# Minibinder substitutions at a site on elongation factor Tu

This site on gammaproteobacterial elongation factor Tu posed a problem of mixed chemistry. Aromatic and aliphatic side chains lay beside polar strand residues and charged loops, so a binder had to cover greasy surface without leaving polar groups stranded from water.

Target sequence: MKRYDVLALIELSVEVPMPKVKGVVSGYSPHHKFHQVECLVSGVHTYPDDKVLYPGMTVMAKIKFASWEFFGSEIRIGDVFEVRELDRVVGKGVVKEIF

Starting minibinder, 88 residues: SLLEELYRVLKEVVKEGDFDKFELERIFFQALKELKDPEKRRVLSAAYYEVLGAKPSEDFLEGVKIDPESREEIERTAKRELEIKRKQ

In silico complex, binder last:
């Protein structure tokens, strides 16, 4: 099984509601909404070099999606998606590579 | 371990439910909404990734500890949502 599905440029644009959320680190597992995918899909972010991602920052993240084999054929480089915690939009991303 | 036991239990329930992966995404999303504790949410997320065959990165659970009571709460929450969906 592939270790990662996409490389994406991620930006957190709003506050994170959880106590650990003075930034997020590798292992962060938000939901993602692509306009062509009818449900939210979960994925685990891996950031380079132990980087902490704070709201307002961007990072090039590797993402492994839990159900990638089901929806990945619909995804293209350049696709924009929302990053969500439950139903709340907390950021956005752009697909840069597909592995 | 308590985490491996949780994985095993959820895998058995999922197999009996005959759900597709998108259905599982919605079901586990509902279960996550019921858990408020960040550590329990991370444990449930790891378990659901394991159930879906998408292993989390090795640092995903760094620093997370699970005790029997927390494991049981996570298990019950996930099972309840699976059973509700199974009956619909």
């Amino acid at each position: 099984m592939k270790r990662y599905d996409v490389l994406a440029l991620i930006e957190l644009s709003v506050e994170v509601p959880m106590p650990k959320v003075k930034g997020v680190v590798s292992g962060y597992s938000p939901h993602h909404k692509f306009h062509q995918v009818e449900c939210l899909v979960s994925g685990v972010h891996t950031y380079p070099d132990d980087k902490v991602l704070y709201p307002g920052m961007t990072v090039m993240a590797k993402i492994k999606f839990a159900s990638w084999e089901f929806f990945g054929s619909e995804i293209r480089i350049g696709d924009v998606f929302e990053v969500r915690e439950l139903d709340r939009v907390v950021g956005k991303g752009v697909v840069k590579e597909i592995f | 371990s308590l985490l491996e036991e949780l994985y095993r239990v959820l895998k058995e329930v999922v197999k009996e439910g005959d759900f597709d992966k998108f259905e599982l995404e919605r079901i586990f999303f509902q279960a996550l909404k019921e858990l408020k504790d960040p550590e329990k949410r991370r444990v449930l997320s790891a378990a659901y990734y394991e159930v879906l065959g998408a292993k989390p990165s090795e640092d995903f659970l760094e620093g997370v500890k699970i005790d029997p009571e927390s494991r049981e709460e996570i298990e019950r929450t996930a099972k309840r949502e699976l059973e509700i969906k199974r009956k619909q």

Nothing was measured experimentally; all structures and binding effects were computational predictions. Each trial made substitutions in the template, meaning the best design up to that point. Substitutions always refer to the binder.

## The binder's loops and interface helices

Trial 1 made S57P at a loop serine with no steady target contact. For this variant, predicted affinity declined, and the template stayed. The complex could not be modelled with confidence, so no contacts explained the decline.

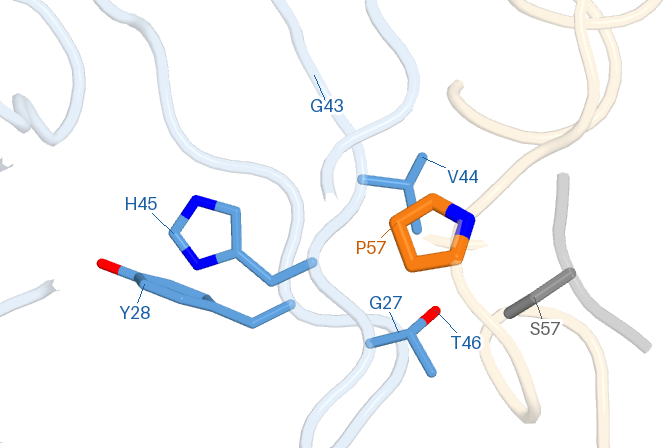
S57P laid onto the earlier pose near target Y28 and V44, with the old side chain gray, the new one orange and target residues blue. In every panel, a dashed line is a polar contact in that particular model; the text goes by what most predictions agree on, which may be fewer bonds.

Trial 2 made F29D in helix 2, where the phenylalanine rested against target L40. The computed outcome, compared with the template, was a loss. No reliable pose emerged, but a carboxylate was probably a poor neighbor for leucine.

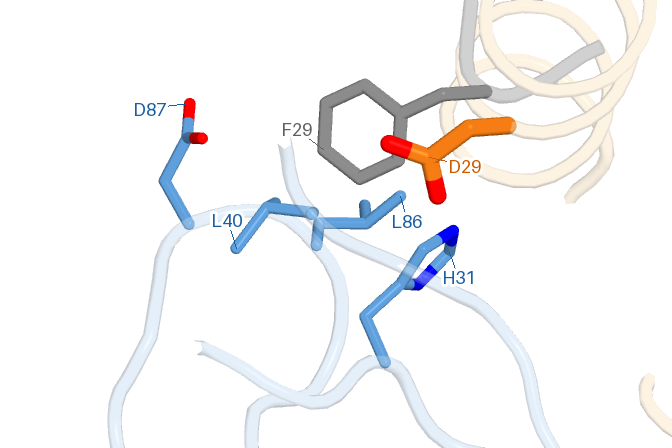
F29D laid onto the earlier pose near target H31, L40, L86 and D87.

Trial 3 combined Y48K+S57P. Binder Y48, in helix 3, only grazed target S42, and binder S57 had no lasting partner. With both substitutions, the target was predicted to find the binder a tighter partner, and the pair entered the template. K48 hydrogen-bonded to the backbone of target L40, while P57 lay against target Y28 and S29. Since S57P alone had lost ground, the change at 48 apparently let the proline find its seat, although Y48K was never tried alone.

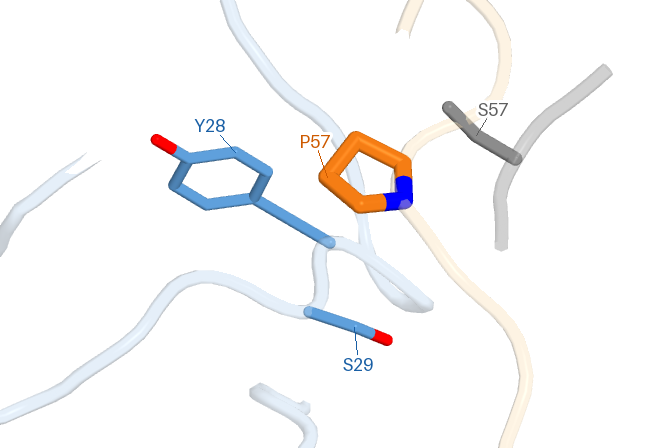
S57P beside target Y28 and S29, with the old binder laid onto the new pose.

Trial 4 made D20N at a loop aspartate that touched target F70. Relative to the template, it seemed to strongly favor complex formation in the model, and it was kept. N20 still touched F70. Elsewhere, binder S45 gained a hydrogen bond to target H31, and binder P57 and F60 reached target E85 and H31, respectively, while binder E25 lost a hydrogen bond to target S42. Removing a charge beside the aromatic ring may have let the whole interface settle.

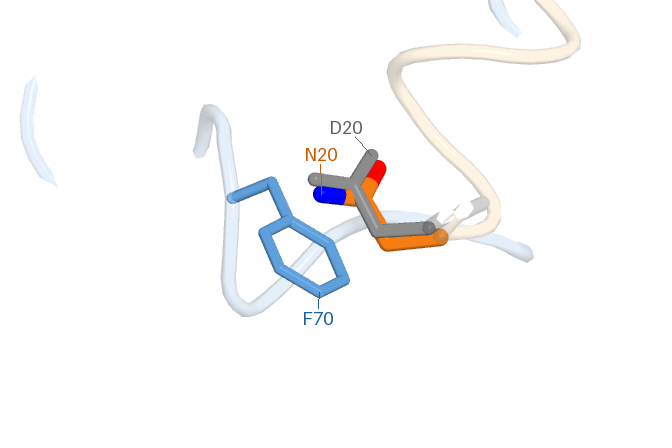
D20N beside target F70.

Trial 5 combined F29R+R41S. Binder F29 covered target C39 and L40, and R41, in helix 3, formed a salt bridge with target D87. For this variant, predicted affinity declined sharply. It had no dependable pose, and either lost packing or a lost charge pair could have been responsible.

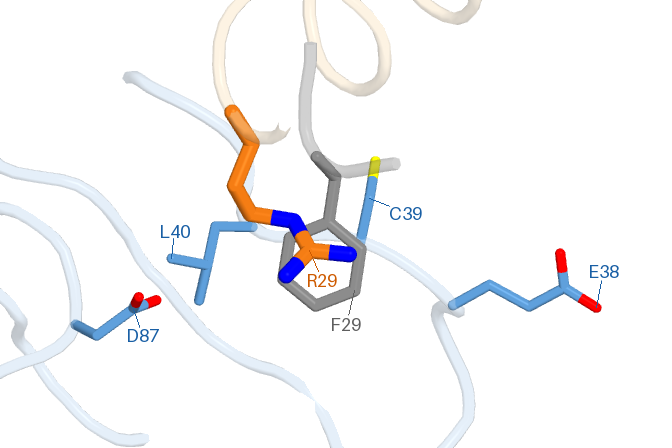
F29R near target E38, C39, L40 and D87.

Trial 6 made N20M, replacing the asparagine next to target F70. Against the template, the computed outcome was a large loss. The binder could not be placed reliably. Because asparagine outperformed both aspartate and methionine, this loop position seemed to prefer a small, neutral, polar group.

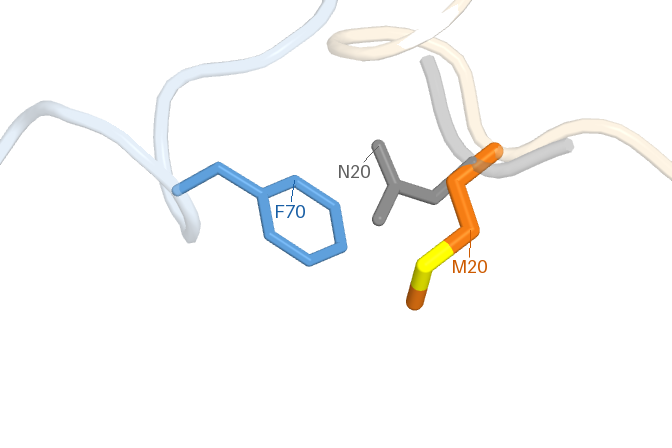
N20M beside target F70.

Trial 7 made R41N at the arginine paired with target D87. The target was expected to find this binder a much looser partner. No trustworthy pose remained, plausibly because asparagine had neither the reach nor the charge for the salt bridge.

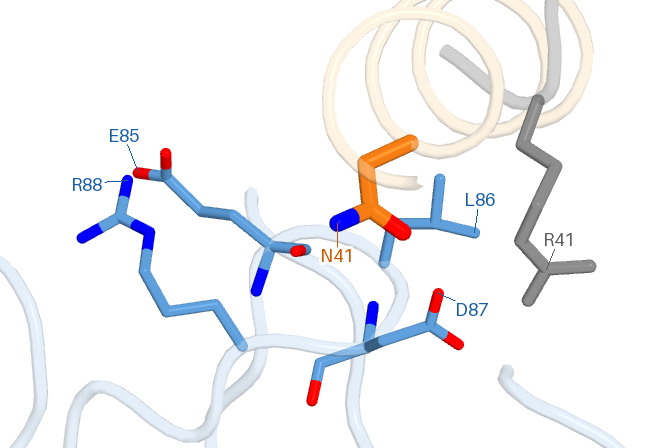
R41N laid onto the earlier pose near target E85, L86, D87 and R88.

## Helix 3 and the following loop

Trial 8 made A54L at a loop alanine with no persistent target contact. Relative to the template, it was predicted to favor complex formation, and it was carried forward. L54 only brushed target S42, V44 and A66, but binder Y49 gained packing against target S42 and hydrogen bonds to that serine and the backbone of target P30. The benefit may have been indirect, with the larger side chain helping to position the tyrosine.

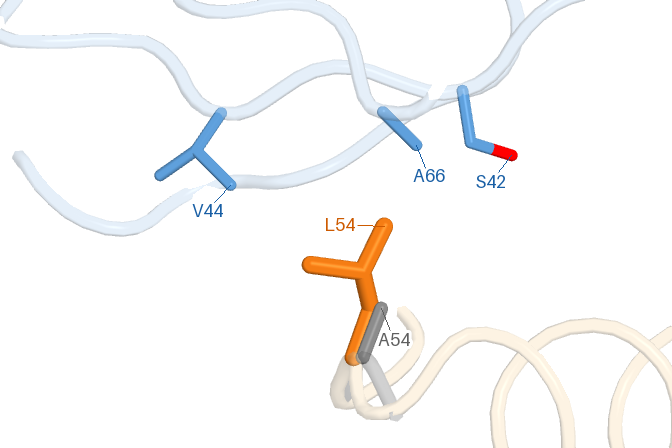
A54L near target S42, V44 and A66.

Trial 9 made K48Q at a lysine that by then hydrogen-bonded to target S42. Predicted affinity held steady, and the template retained lysine. Q48 had no stable contact, binder Y49 lost its bonds to target P30 and S42, and binder E25 lost packing on target S67. The contacts did not explain this tolerance, but it suggested that removing tyrosine from position 48 had mattered more than adding a charge.

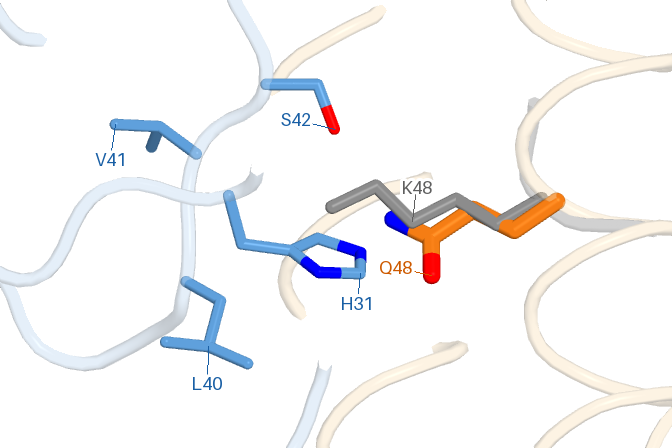
K48Q near target H31, L40, V41 and S42.

Trial 10 made K55R at a loop residue whose backbone hydrogen-bonded to target S29. The computed outcome was a wash, leaving the template unchanged. R55 made the same bond, as was reasonable for an interaction that did not use the side chain.

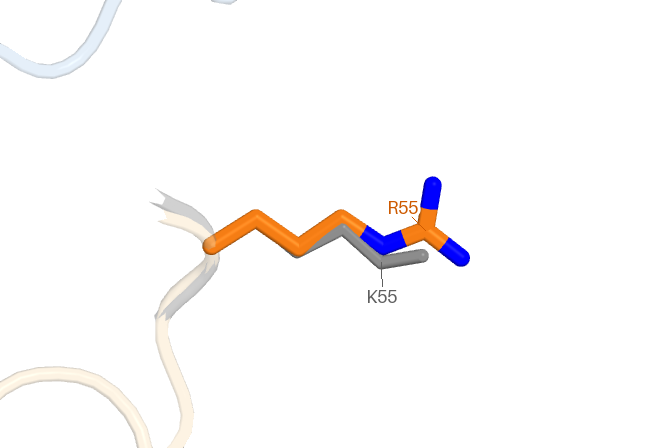
K55R, with no target residue close enough to be drawn.

Trial 11 made D59Y. This loop aspartate formed a salt bridge with target K20 but also sat near the like charge of target E85. The target was predicted to find the variant an unchanged partner, and it was not adopted. Y59 leaned on target E85 and R88, while binder S45 and K55 lost their hydrogen bonds and binder E25 lost packing on target S67. New packing and relief from repulsion may have offset the lost interactions.

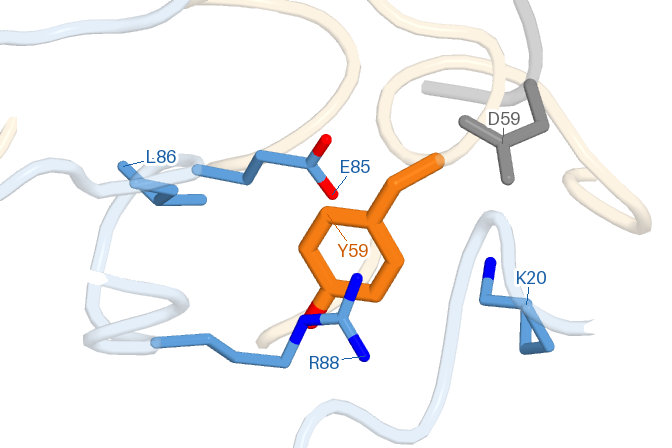
D59Y near target K20, E85, L86 and R88.

## Helix 2 and the contacts around target S29

Trial 12 made L32E at a helix 2 leucine that touched target L86. It seemed to leave modelled complex formation unaffected, so the template kept leucine. E32 still touched L86, perhaps through its methylene groups while its carboxylate stayed in water.

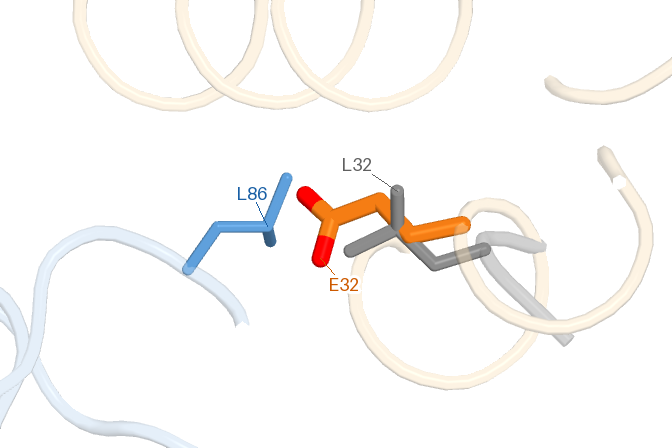
L32E beside target L86.

Trial 13 made Y49S in helix 3. The tyrosine nestled against target S29, H31 and S42, hydrogen-bonding to S42 and to the backbone of target S29 and P30. For this variant, predicted affinity declined. S49 held no steady contact, and binder K55, P57 and F60 each lost an interaction. Binder L52 and L54 gained packing on target A66 and S42, respectively. Serine retained a hydroxyl but was probably too short to deliver it, and it offered no ring for packing.

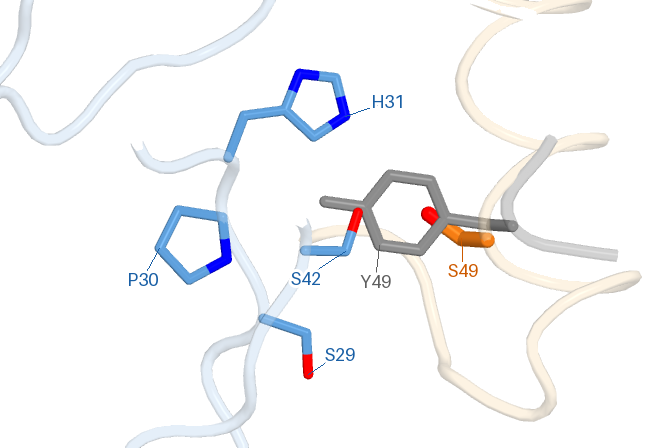
Y49S near target S29, P30, H31 and S42.

Trial 14 made F22N in helix 2, where the ring sat among target V37, C39, V41, S67, F70 and F71. Compared with the template, the computed outcome was a loss. N22 reached only F70, and binder K21, F29 and Y49 also shed contacts. A small amide likely could not fill this largely nonpolar patch.

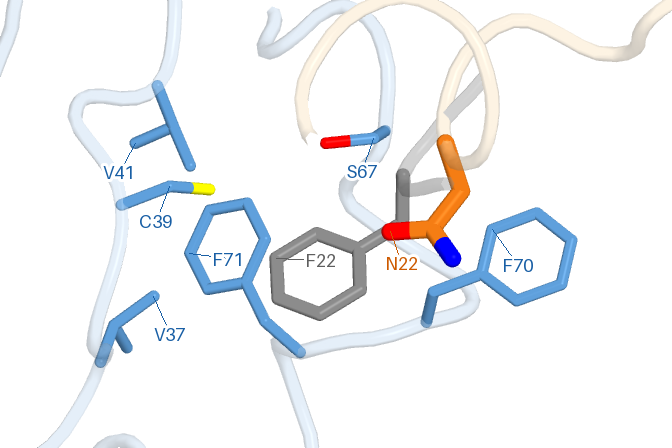
F22N among target V37, C39, V41, S67, F70 and F71.

Trial 15 made P57D at the loop proline lying against target Y28, S29 and E85. The target was predicted to find this binder a far looser partner. D57 still touched Y28 and formed a salt bridge with target K20, but it lay close to the negative E85. Binder D59 lost its own bridge to K20 and its proximity to E85. One charge pair thus replaced another, probably at the cost of proline's packing and rigidity.

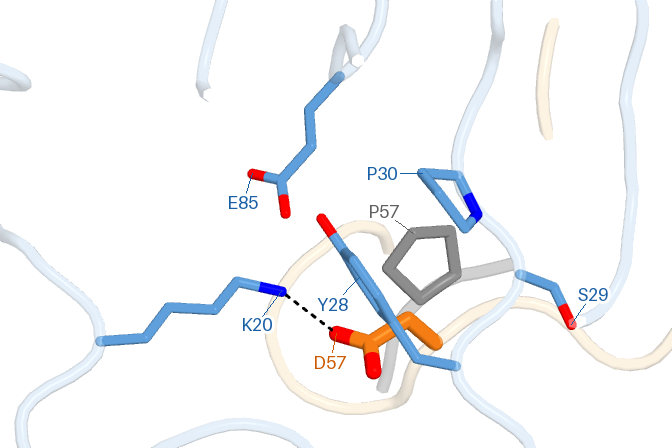
P57D near target K20, Y28, S29 and E85.

Trial 16 made F29N at the ring covering target C39 and L40. Relative to the template, it seemed to disfavor complex formation in the model. N29 touched only C39, and binder R26 lost its contact with that cysteine, although binder L52 and L54 gained packing. Together with the earlier aspartate and arginine variants, this suggested that target L40 needed a hydrophobic partner.

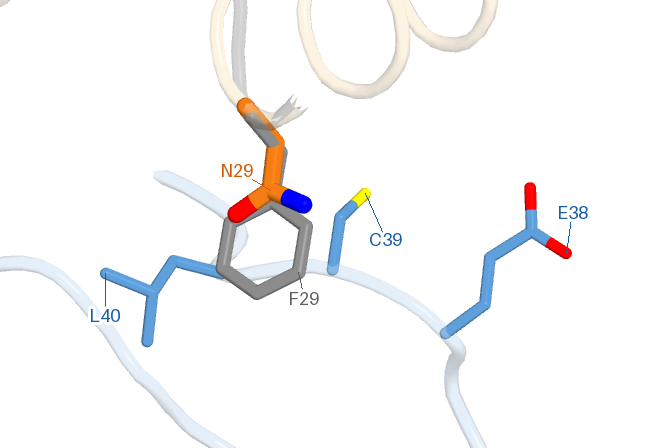
F29N near target E38, C39 and L40.

Trial 17 made K21Q at a helix 2 lysine that lay along target A66 and S67. Predicted affinity held steady, and the template stayed. Q21 touched only S67, suggesting that neither the charge nor the A66 contact contributed much.

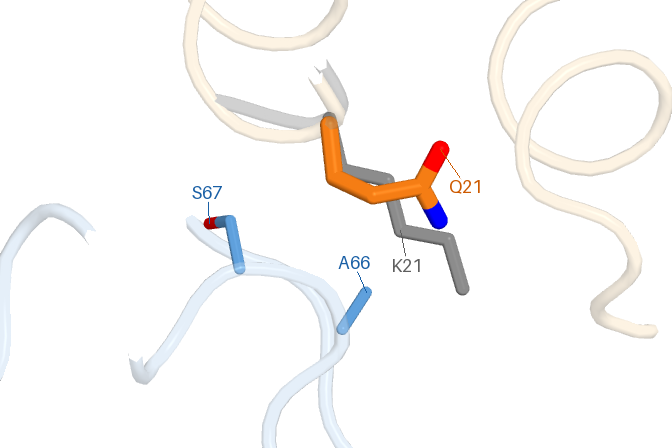
K21Q beside target A66 and S67.

## The whole interface

The best design was the template set in trial 8. It carried D20N+Y48K+A54L+S57P, had a confidently modelled interface, and was predicted to bind far better than the start.

Final sequence: SLLEELYRVLKEVVKEGDFNKFELERIFFQALKELKDPEKRRVLSAAKYEVLGLKPPEDFLEGVKIDPESREEIERTAKRELEIKRKQ

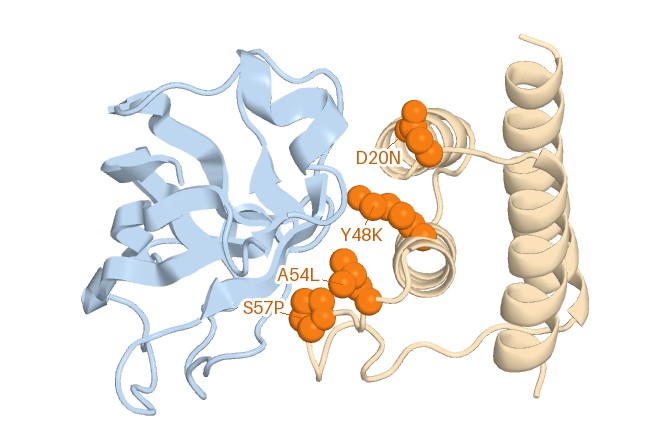
The final complex, with the target pale blue, the binder pale orange and side chains that differ from the start as orange spheres.

The predictions favored a binder with three aromatic anchors: F22 in the nonpolar patch around target F70, F29 over target C39 and L40, and Y49 combining packing with hydrogen bonds around target S29 and S42. They also favored arginine at binder position 41, opposite target D87, and a small neutral amide at 20. In the binder's later loop they preferred leucine at 54 and proline at 57, the latter alongside lysine or glutamine at 48 instead of tyrosine.

Binder positions 21, 32, 55 and 59 each tolerated the one alternative tried. The predictions argued against small polar or charged replacements for the aromatic anchors, shortening R41 to a neutral residue, aspartate or methionine at 20, and aspartate at 57, even though it formed a salt bridge.